Interviewer: A tyrosine on a target helix, flanked by hydrophobic and acidic side chains, marks this site. The target is a winged helix-turn-helix domain-containing protein from Actinomycetes, and the binder is a nanobody, numbered sequentially rather than by an antibody scheme.

The target sequence: MLPENDDDDVGPHPDIRPGAPTPLYEQVADLIEARVRAGELKVESRLPAERDLRDYYGVAYVTIRRAMEILRERGTVQTVHGRGTFVVRMPRSK

The starting nanobody: QVQLQESGGGLVQAGGSLRLSCAASERNVFVASYGWFRQGPGKEREFAAAIRTDDDSTYYADSVKGRFTISRDNDKNTVYLQMNSLKPDDTAVYYCAAGFRPSRRFLTRPEEYNYWGQGTQVTVSS

Predicted complex (target, then binder):
């Protein structure tokens, strides 16, 4: 049992802004692309599973699924059935 | 999807030291916390130490505080547990774990960790 622990960790990752006009799924997609542009995620590397991304960003699973759809539509990632989702292109600067 | 492999366990006399290593199979910038847990004979798996990846801050169970040090090497994707002043009660299988949940607190419960290593045995003889 965690002493003095408080359960106020139910909110999203600090870089997620729920009150902003940008939808959450777009915010997640933008944050992932920012990490690719920064060199933290390399082209050809594999993203974590969607449930791990859900835990990391602290958002609903459907939000992660929509974010992955956006990244696929942008051409930043490609999903290979049975193998995962991979970064396949350097995203353009905003 | 993160594969973790512990090493460095073994037999040591009381008062001795061991350094455990936990190698991650690939760099994963989404891991928020690494932890060490241990399970002694006939006991439940219990928390020993955690390190946050955002600022490398650390947290320890009272039973190991001052004797154990968790650390990491970003370049090698490796987490360490330096264990000093070992006691027979430290005898356990030690598990490395990786958790993805970012938190303002340290993650000390096993269910908060997503991926686990196979464990390495540490035996402290009197």

How do they meet?

Designer: Every structure and outcome here is computed; nothing is measured. That tyrosine, Tyr56, forms a target patch with Leu41, Pro48, Leu53 and Tyr57, where the binder's CDR1 places Phe30. CDR3 reaches the target's helical Asp52 and Asp55 and its acidic N-terminal loop.

Interviewer: Take Val29 to Gly in CDR1 with Phe100 to Thr in CDR3. Is binding stronger or weaker?

Designer: It is predicted to be far weaker. Val29 rests against target Arg35, and Phe100 against target Pro48 and Asp52. The new design has no reliable placement, perhaps because both side chains shrink.

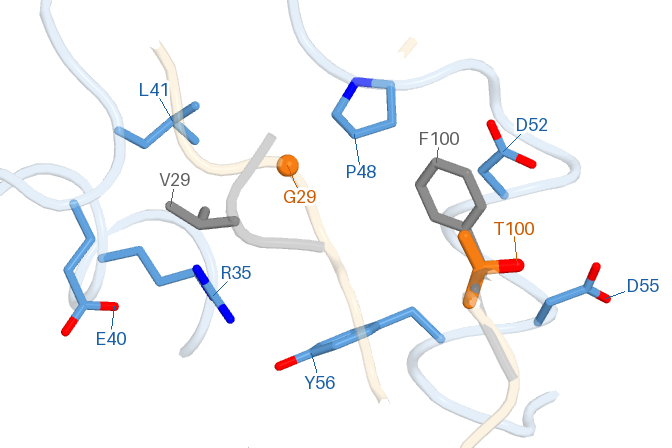
Val29 to Gly and Phe100 to Thr near target Arg35, Pro48 and Asp52, with old side chains gray, new ones orange and target residues blue. In every panel, a dashed line is a polar contact in that particular model; the text counts only contacts that most of the models share.

Interviewer: Does Arg105 to Lys, in CDR3, make a stronger binder?

Designer: No, it is expected to bind about as well. The positive charge remains, and its salt bridge moves from target Asp9 to Asp7, apparently an even trade. The starting design remains the parent sequence.

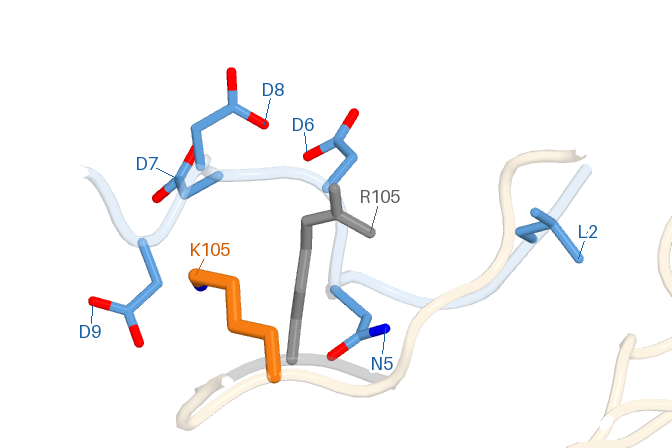
Arg105 to Lys near target Asp7 and Asp9.

Interviewer: How does Ser103 to Leu with Glu112 to Gln, both in CDR3, compare with the parent sequence?

Designer: It matches closely in predicted affinity and is not kept. Leu103 exchanges serine's hydrogen bond to target Asp9 for contact with Asp7 and Val10. Position 112, previously unengaged, hydrogen-bonds to target Asp7, and the binder shifts, rearranging its salt bridges along that loop.

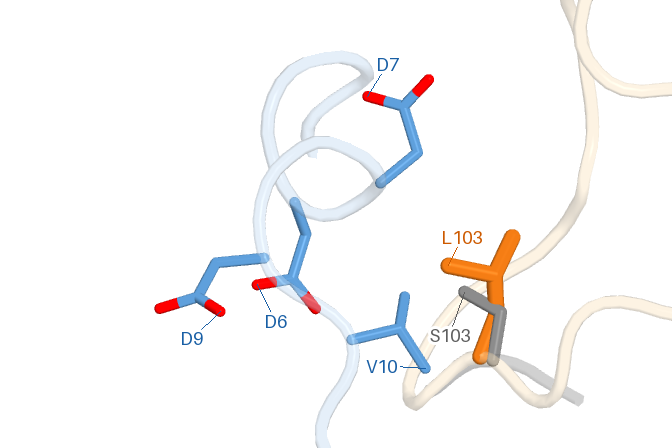
Ser103 to Leu near target Asp7, Asp9 and Val10.

Interviewer: Briefly, how does Phe30 to Trp change binding?

Designer: It boosts predicted binding, and this design becomes the parent sequence. Trp30 touches the same target residues, Leu41, Pro48, Leu53, Tyr56 and Tyr57, so its larger ring probably covers them more fully. The gain comes despite a lost salt bridge between binder Glu26 and target Arg46.

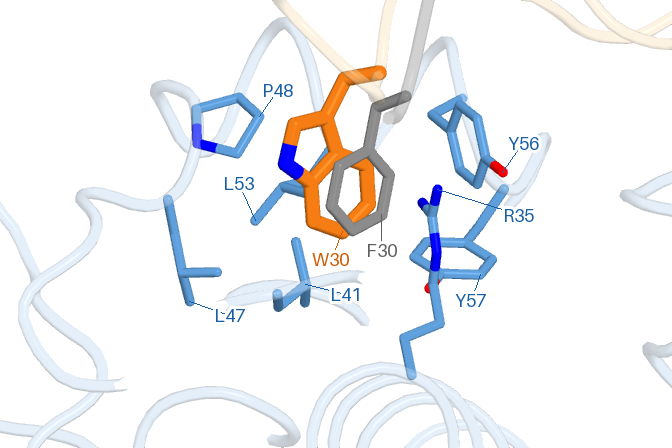
Phe30 to Trp near target Leu41, Pro48, Leu53, Tyr56 and Tyr57.

Interviewer: Does Arg105 to Ile favor or disfavor binding?

Designer: Neither, by prediction, so arginine stays. Arg105 lies against target Asn5, whereas Ile105 meets Asp8, and binder Ser103 and Arg104 let go of target Asp9. A charge at 105 seems dispensable.

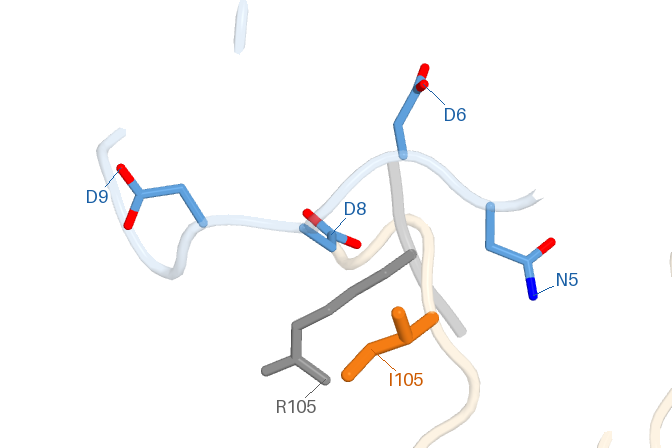
Arg105 to Ile near target Asn5 and Asp8.

Interviewer: Is Phe100 to Met with Asn114 to Tyr, also in CDR3, neutral?

Designer: No, it is predicted to be detrimental. Met100 gives up the ring's contact with target Pro48 and only grazes Asp52 and Tyr56. Tyr114 leans on target Asp55 without asparagine's hydrogen bond. Either loss could matter.

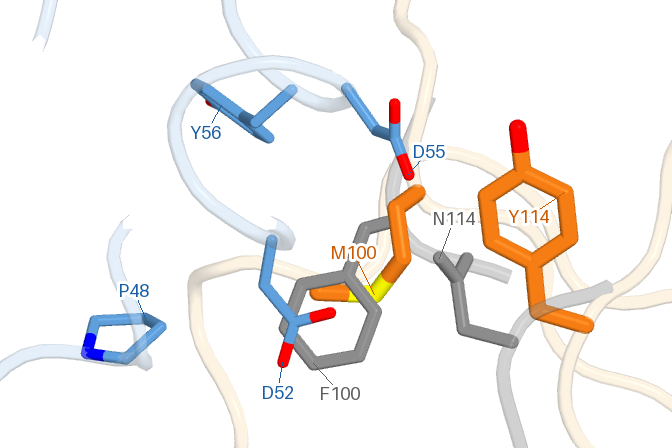
Phe100 to Met and Asn114 to Tyr near target Pro48, Asp52 and Asp55.

Interviewer: Ser103 to Asp with Arg109 to Lys, both in CDR3: stronger or weaker?

Designer: Stronger in the model, and both enter the parent sequence. Asp103 loses serine's hydrogen bond to target Asp9 and merely brushes Asp9, Val10 and Gly11. Position 109 has no steady partner before or after. Binder Arg105 gains contact with target Val10, but the contacts do not really explain the improvement.

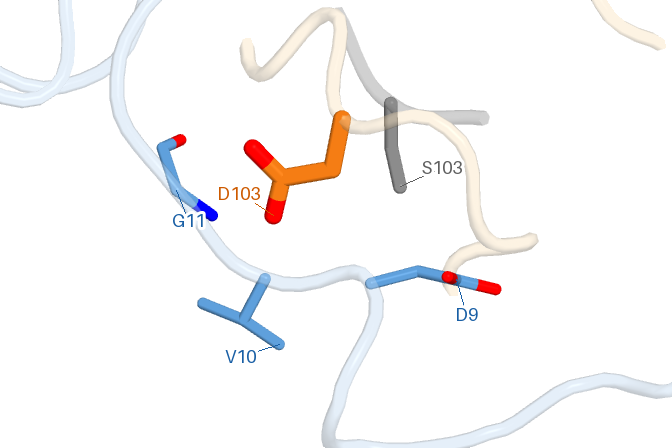
Ser103 to Asp near target Asp9, Val10 and Gly11.

Interviewer: Is the design with Phe100 to Tyr and Arg105 to Gln a stronger binder?

Designer: No, it is predicted to be weaker. Tyr100 keeps target Pro48 and Asp52 but loses Tyr56, which Phe100 touches in this parent sequence, and Gln105 releases target Val10. Since position 105 tolerates other substitutions, the added hydroxyl is a suspect, though it is not isolated.

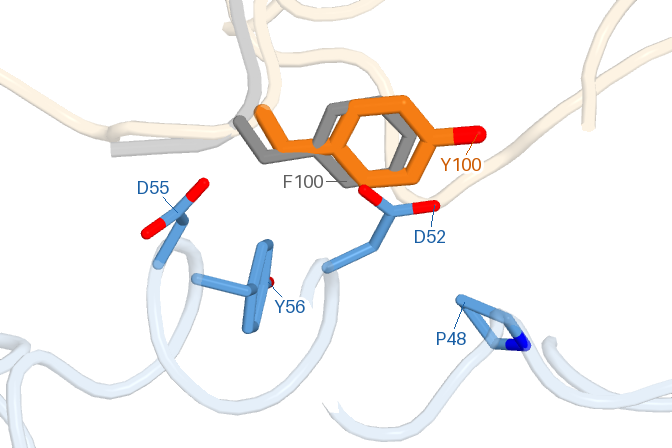
Phe100 to Tyr near target Pro48, Asp52 and Tyr56.

Interviewer: How does Trp30 to Phe with Asp103 to Ser compare with the parent sequence?

Designer: It falls short in predicted affinity. Phe30 meets the same patch with a smaller ring. Ser103 regains its hydrogen bond to target Asp9, while binder Arg104 loses its salt bridge there. The result fits a preference for tryptophan, although both reversions may contribute.

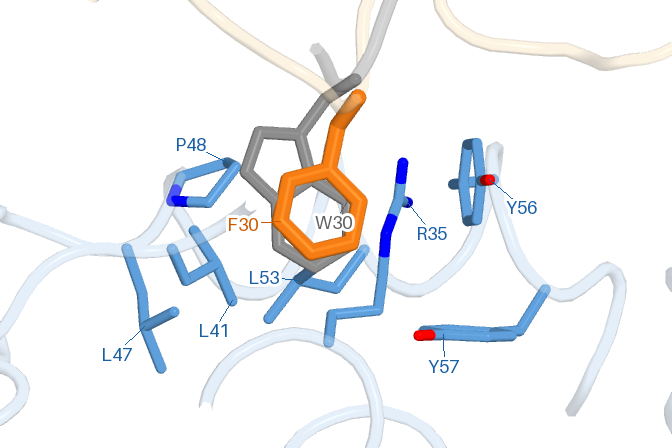
Trp30 to Phe near target Leu41, Leu53 and Tyr56.

Interviewer: What do Phe100 to Asn and Asp103 to Arg do to binding?

Designer: They erode it, according to the prediction. Asn100 leaves target Pro48 and only skims Asp52, Asp55 and Tyr56. Arg103 engages target Asp9 more closely, hydrogen-bonding to its backbone, and the binder shifts. That new bond may be too little to replace aromatic packing.

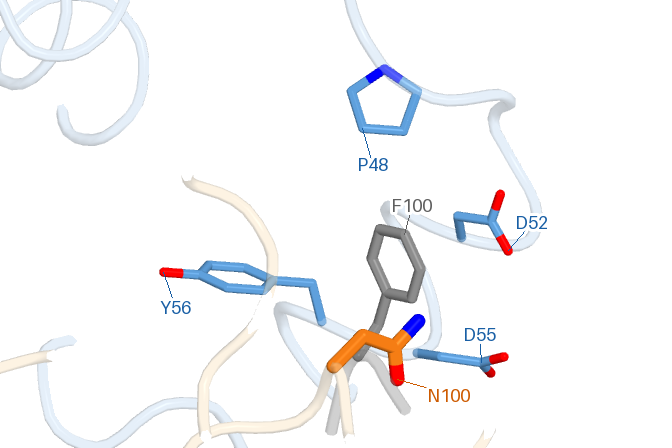
Phe100 to Asn near target Pro48, Asp52 and Tyr56.

Interviewer: Does Tyr115 to Arg, in CDR3, favor or disfavor binding?

Designer: It strongly disfavors predicted binding. Tyr115 both lies against target Asp52 and hydrogen-bonds to it. Arg115 makes a salt bridge there, but sits near the target's positive Arg51. Repulsion and the missing ring probably outweigh the new charge pair.

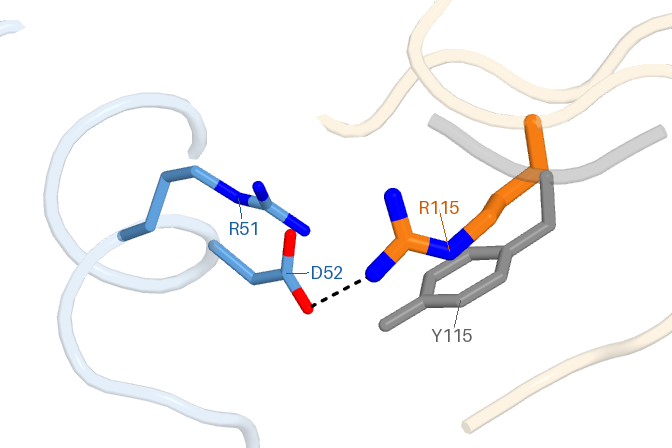
Tyr115 to Arg near target Arg51 and Asp52.

Interviewer: Is Trp30 to Met with Arg104 to Asn neutral?

Designer: No, it is computed to be highly detrimental. It removes the ring on the hydrophobic patch and the charge paired with target Asp9. No dependable bound arrangement emerges, so the new contacts are unknown.

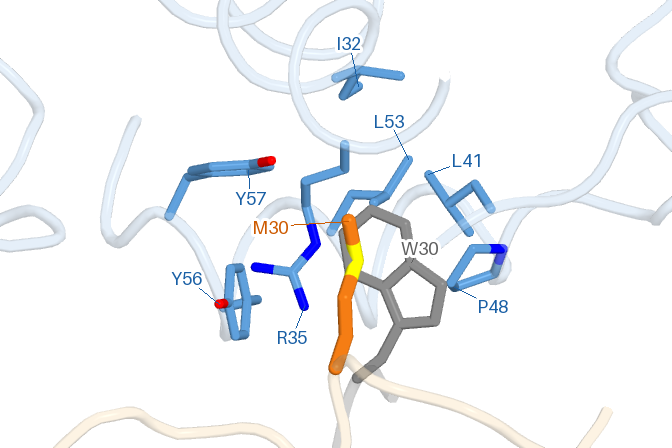
Trp30 to Met near target Leu41, Leu53 and Tyr57.

Interviewer: Which word suits Trp30 to Phe with Phe100 to Ile: stronger or weaker?

Designer: Weaker, by a large predicted margin. Both original rings touch target Pro48 and Tyr56, so shrinking one and removing the other may undermine a shared surface. The model cannot place this design with confidence.

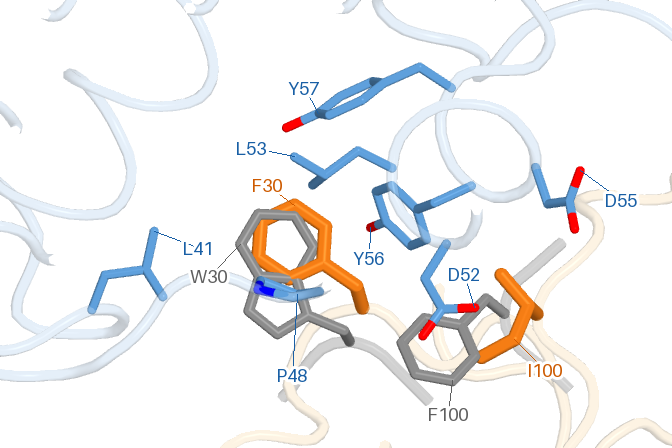
Trp30 to Phe and Phe100 to Ile near target Pro48 and Tyr56.

Interviewer: Do Val29 to Pro and Trp30 to Phe give a stronger binder?

Designer: No, a weaker one is expected. Pro29 preserves the backbone hydrogen bond to target Arg35 but loses valine's packing there. Phe30 touches that arginine as well as the usual patch, and the binder shifts. The smaller ring is again a plausible cause.

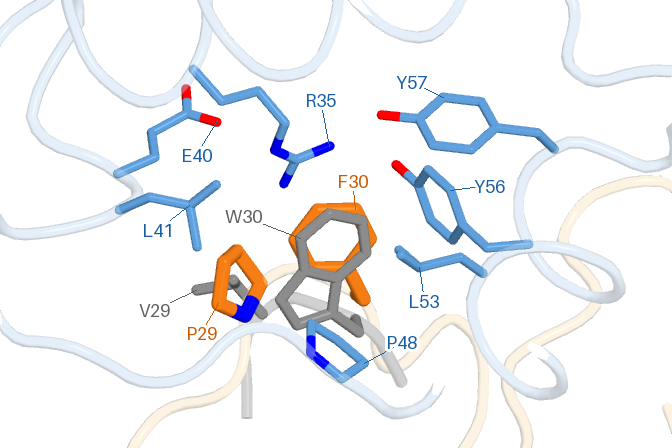
Val29 to Pro and Trp30 to Phe near target Arg35 and Leu41.

Interviewer: Where does Trp30 to Phe with Phe100 to Asn stand against the parent sequence?

Designer: Far short of it in modelled affinity. There is no trustworthy structure to inspect, but a smaller ring and a short polar amide presumably cover target Pro48 and Tyr56 poorly compared with the original rings.

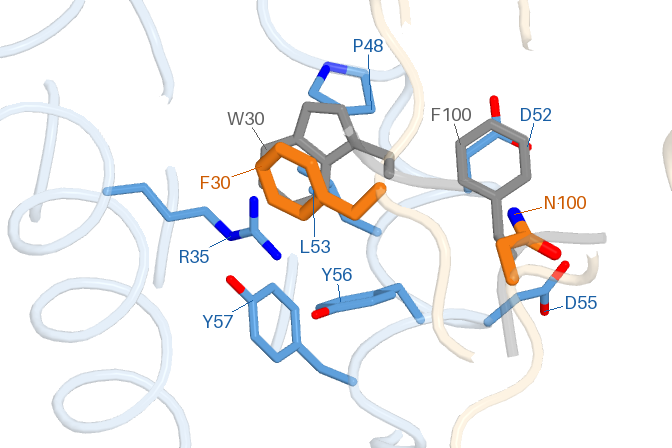
Trp30 to Phe and Phe100 to Asn near target Pro48, Asp52 and Tyr56.

Interviewer: How do Phe100 to Ile and Asn114 to His change binding?

Designer: They sharply erode predicted binding. In the parent sequence, Asn114 hydrogen-bonds to target Asp52 and Asp55, and Phe100 lies on the same helix. With both changed, the binder's position is uncertain, suggesting that Trp30 cannot hold the interface alone.

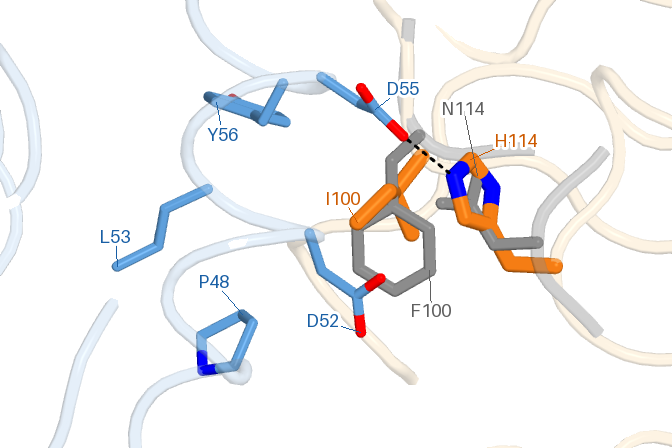
Phe100 to Ile and Asn114 to His near target Asp52 and Asp55.

Interviewer: Do Asp103 to Asn and Glu112 to Gln favor or disfavor binding?

Designer: They favor it in the prediction, and both join the parent sequence. Where Asp103 hardly reaches the loop, Asn103 nestles against target Val10 and Pro12 and hydrogen-bonds to the Gly11 backbone. Position 112 still has no steady partner. Binder Arg101 gains a salt bridge to target Asp55, and binder Phe100 a backbone hydrogen bond to target Tyr56. Both substitutions remove negative charge, which may suit this acidic site, so neither gets sole credit.

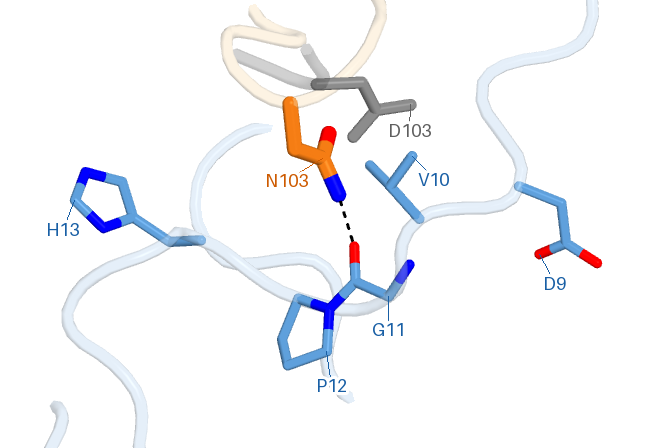
Asp103 to Asn near target Val10, Gly11 and Pro12.

Interviewer: Is Val29 to Pro with Tyr115 to Arg neutral for binding?

Designer: No, it is predicted to be very detrimental. Pro29 retains the backbone bond to target Arg35 and moves its packing to Leu41. Arg115 again replaces tyrosine's contacts with a salt bridge to target Asp52. Since that substitution does large harm alone, it probably dominates.

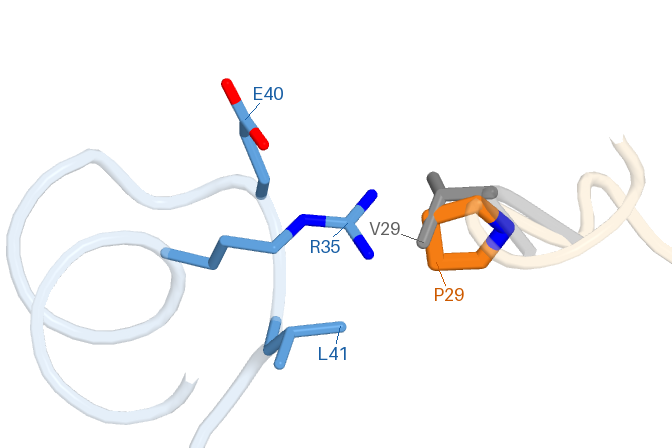
Val29 to Pro near target Arg35, Glu40 and Leu41.

Interviewer: Asn28 to Ser with Val29 to Pro, both in CDR1: stronger or weaker?

Designer: Neither; predicted binding is about equal, and the parent sequence stands. Neither residue at 28 steadily touches the target, and Pro29 again trades packing on target Arg35 for Leu41 while keeping the backbone bond. Proline seems tolerated, which points to its companion substitutions in the earlier losses.

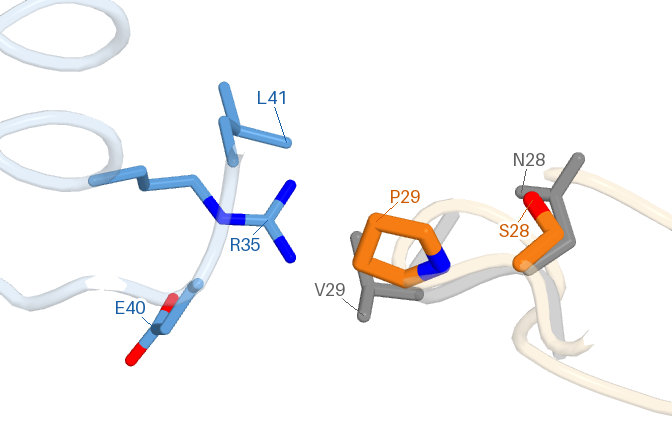
Asn28 to Ser and Val29 to Pro near target Arg35 and Leu41.

Interviewer: Which design is best overall?

Designer: The one carrying Phe30 to Trp, Ser103 to Asn, Arg109 to Lys and Glu112 to Gln. It is predicted to bind far better than the start, with a confidently modelled interface.

Its sequence: QVQLQESGGGLVQAGGSLRLSCAASERNVWVASYGWFRQGPGKEREFAAAIRTDDDSTYYADSVKGRFTISRDNDKNTVYLQMNSLKPDDTAVYYCAAGFRPNRRFLTKPEQYNYWGQGTQVTVSS

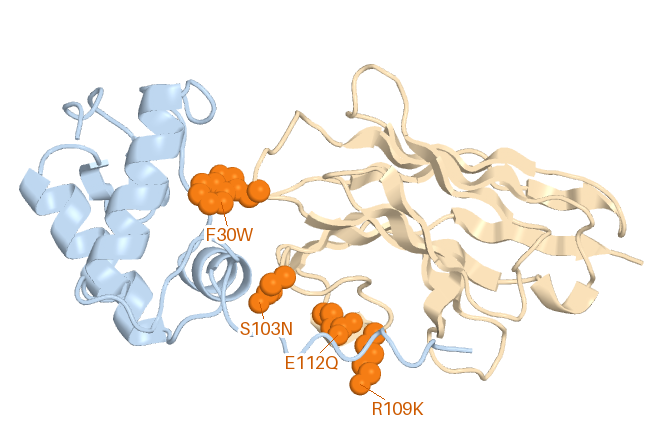
The whole final complex, with the target pale blue, the binder pale orange and side chains that differ from the start as orange spheres.

Interviewer: What does this target want from a binder?

Designer: The predictions favor tryptophan at binder position 30, over the patch around target Tyr56, and phenylalanine at 100, against target Pro48 and Asp52. Every design replacing Phe100 fares worse, though each carries another substitution. They also favor tyrosine at 115 and, less certainly, asparagine at 114, hydrogen-bonding to the acidic helix. Asparagine at 103 appears to suit the N-terminal loop, in company with Gln112. Position 29 keeps its backbone bond to target Arg35 as either valine or proline, and 105 accepts lysine or isoleucine.

They argue against shrinking the ring at 30, replacing the ring at 100, or putting arginine at 115, where reaching target Asp52 can also bring it close to target Arg51.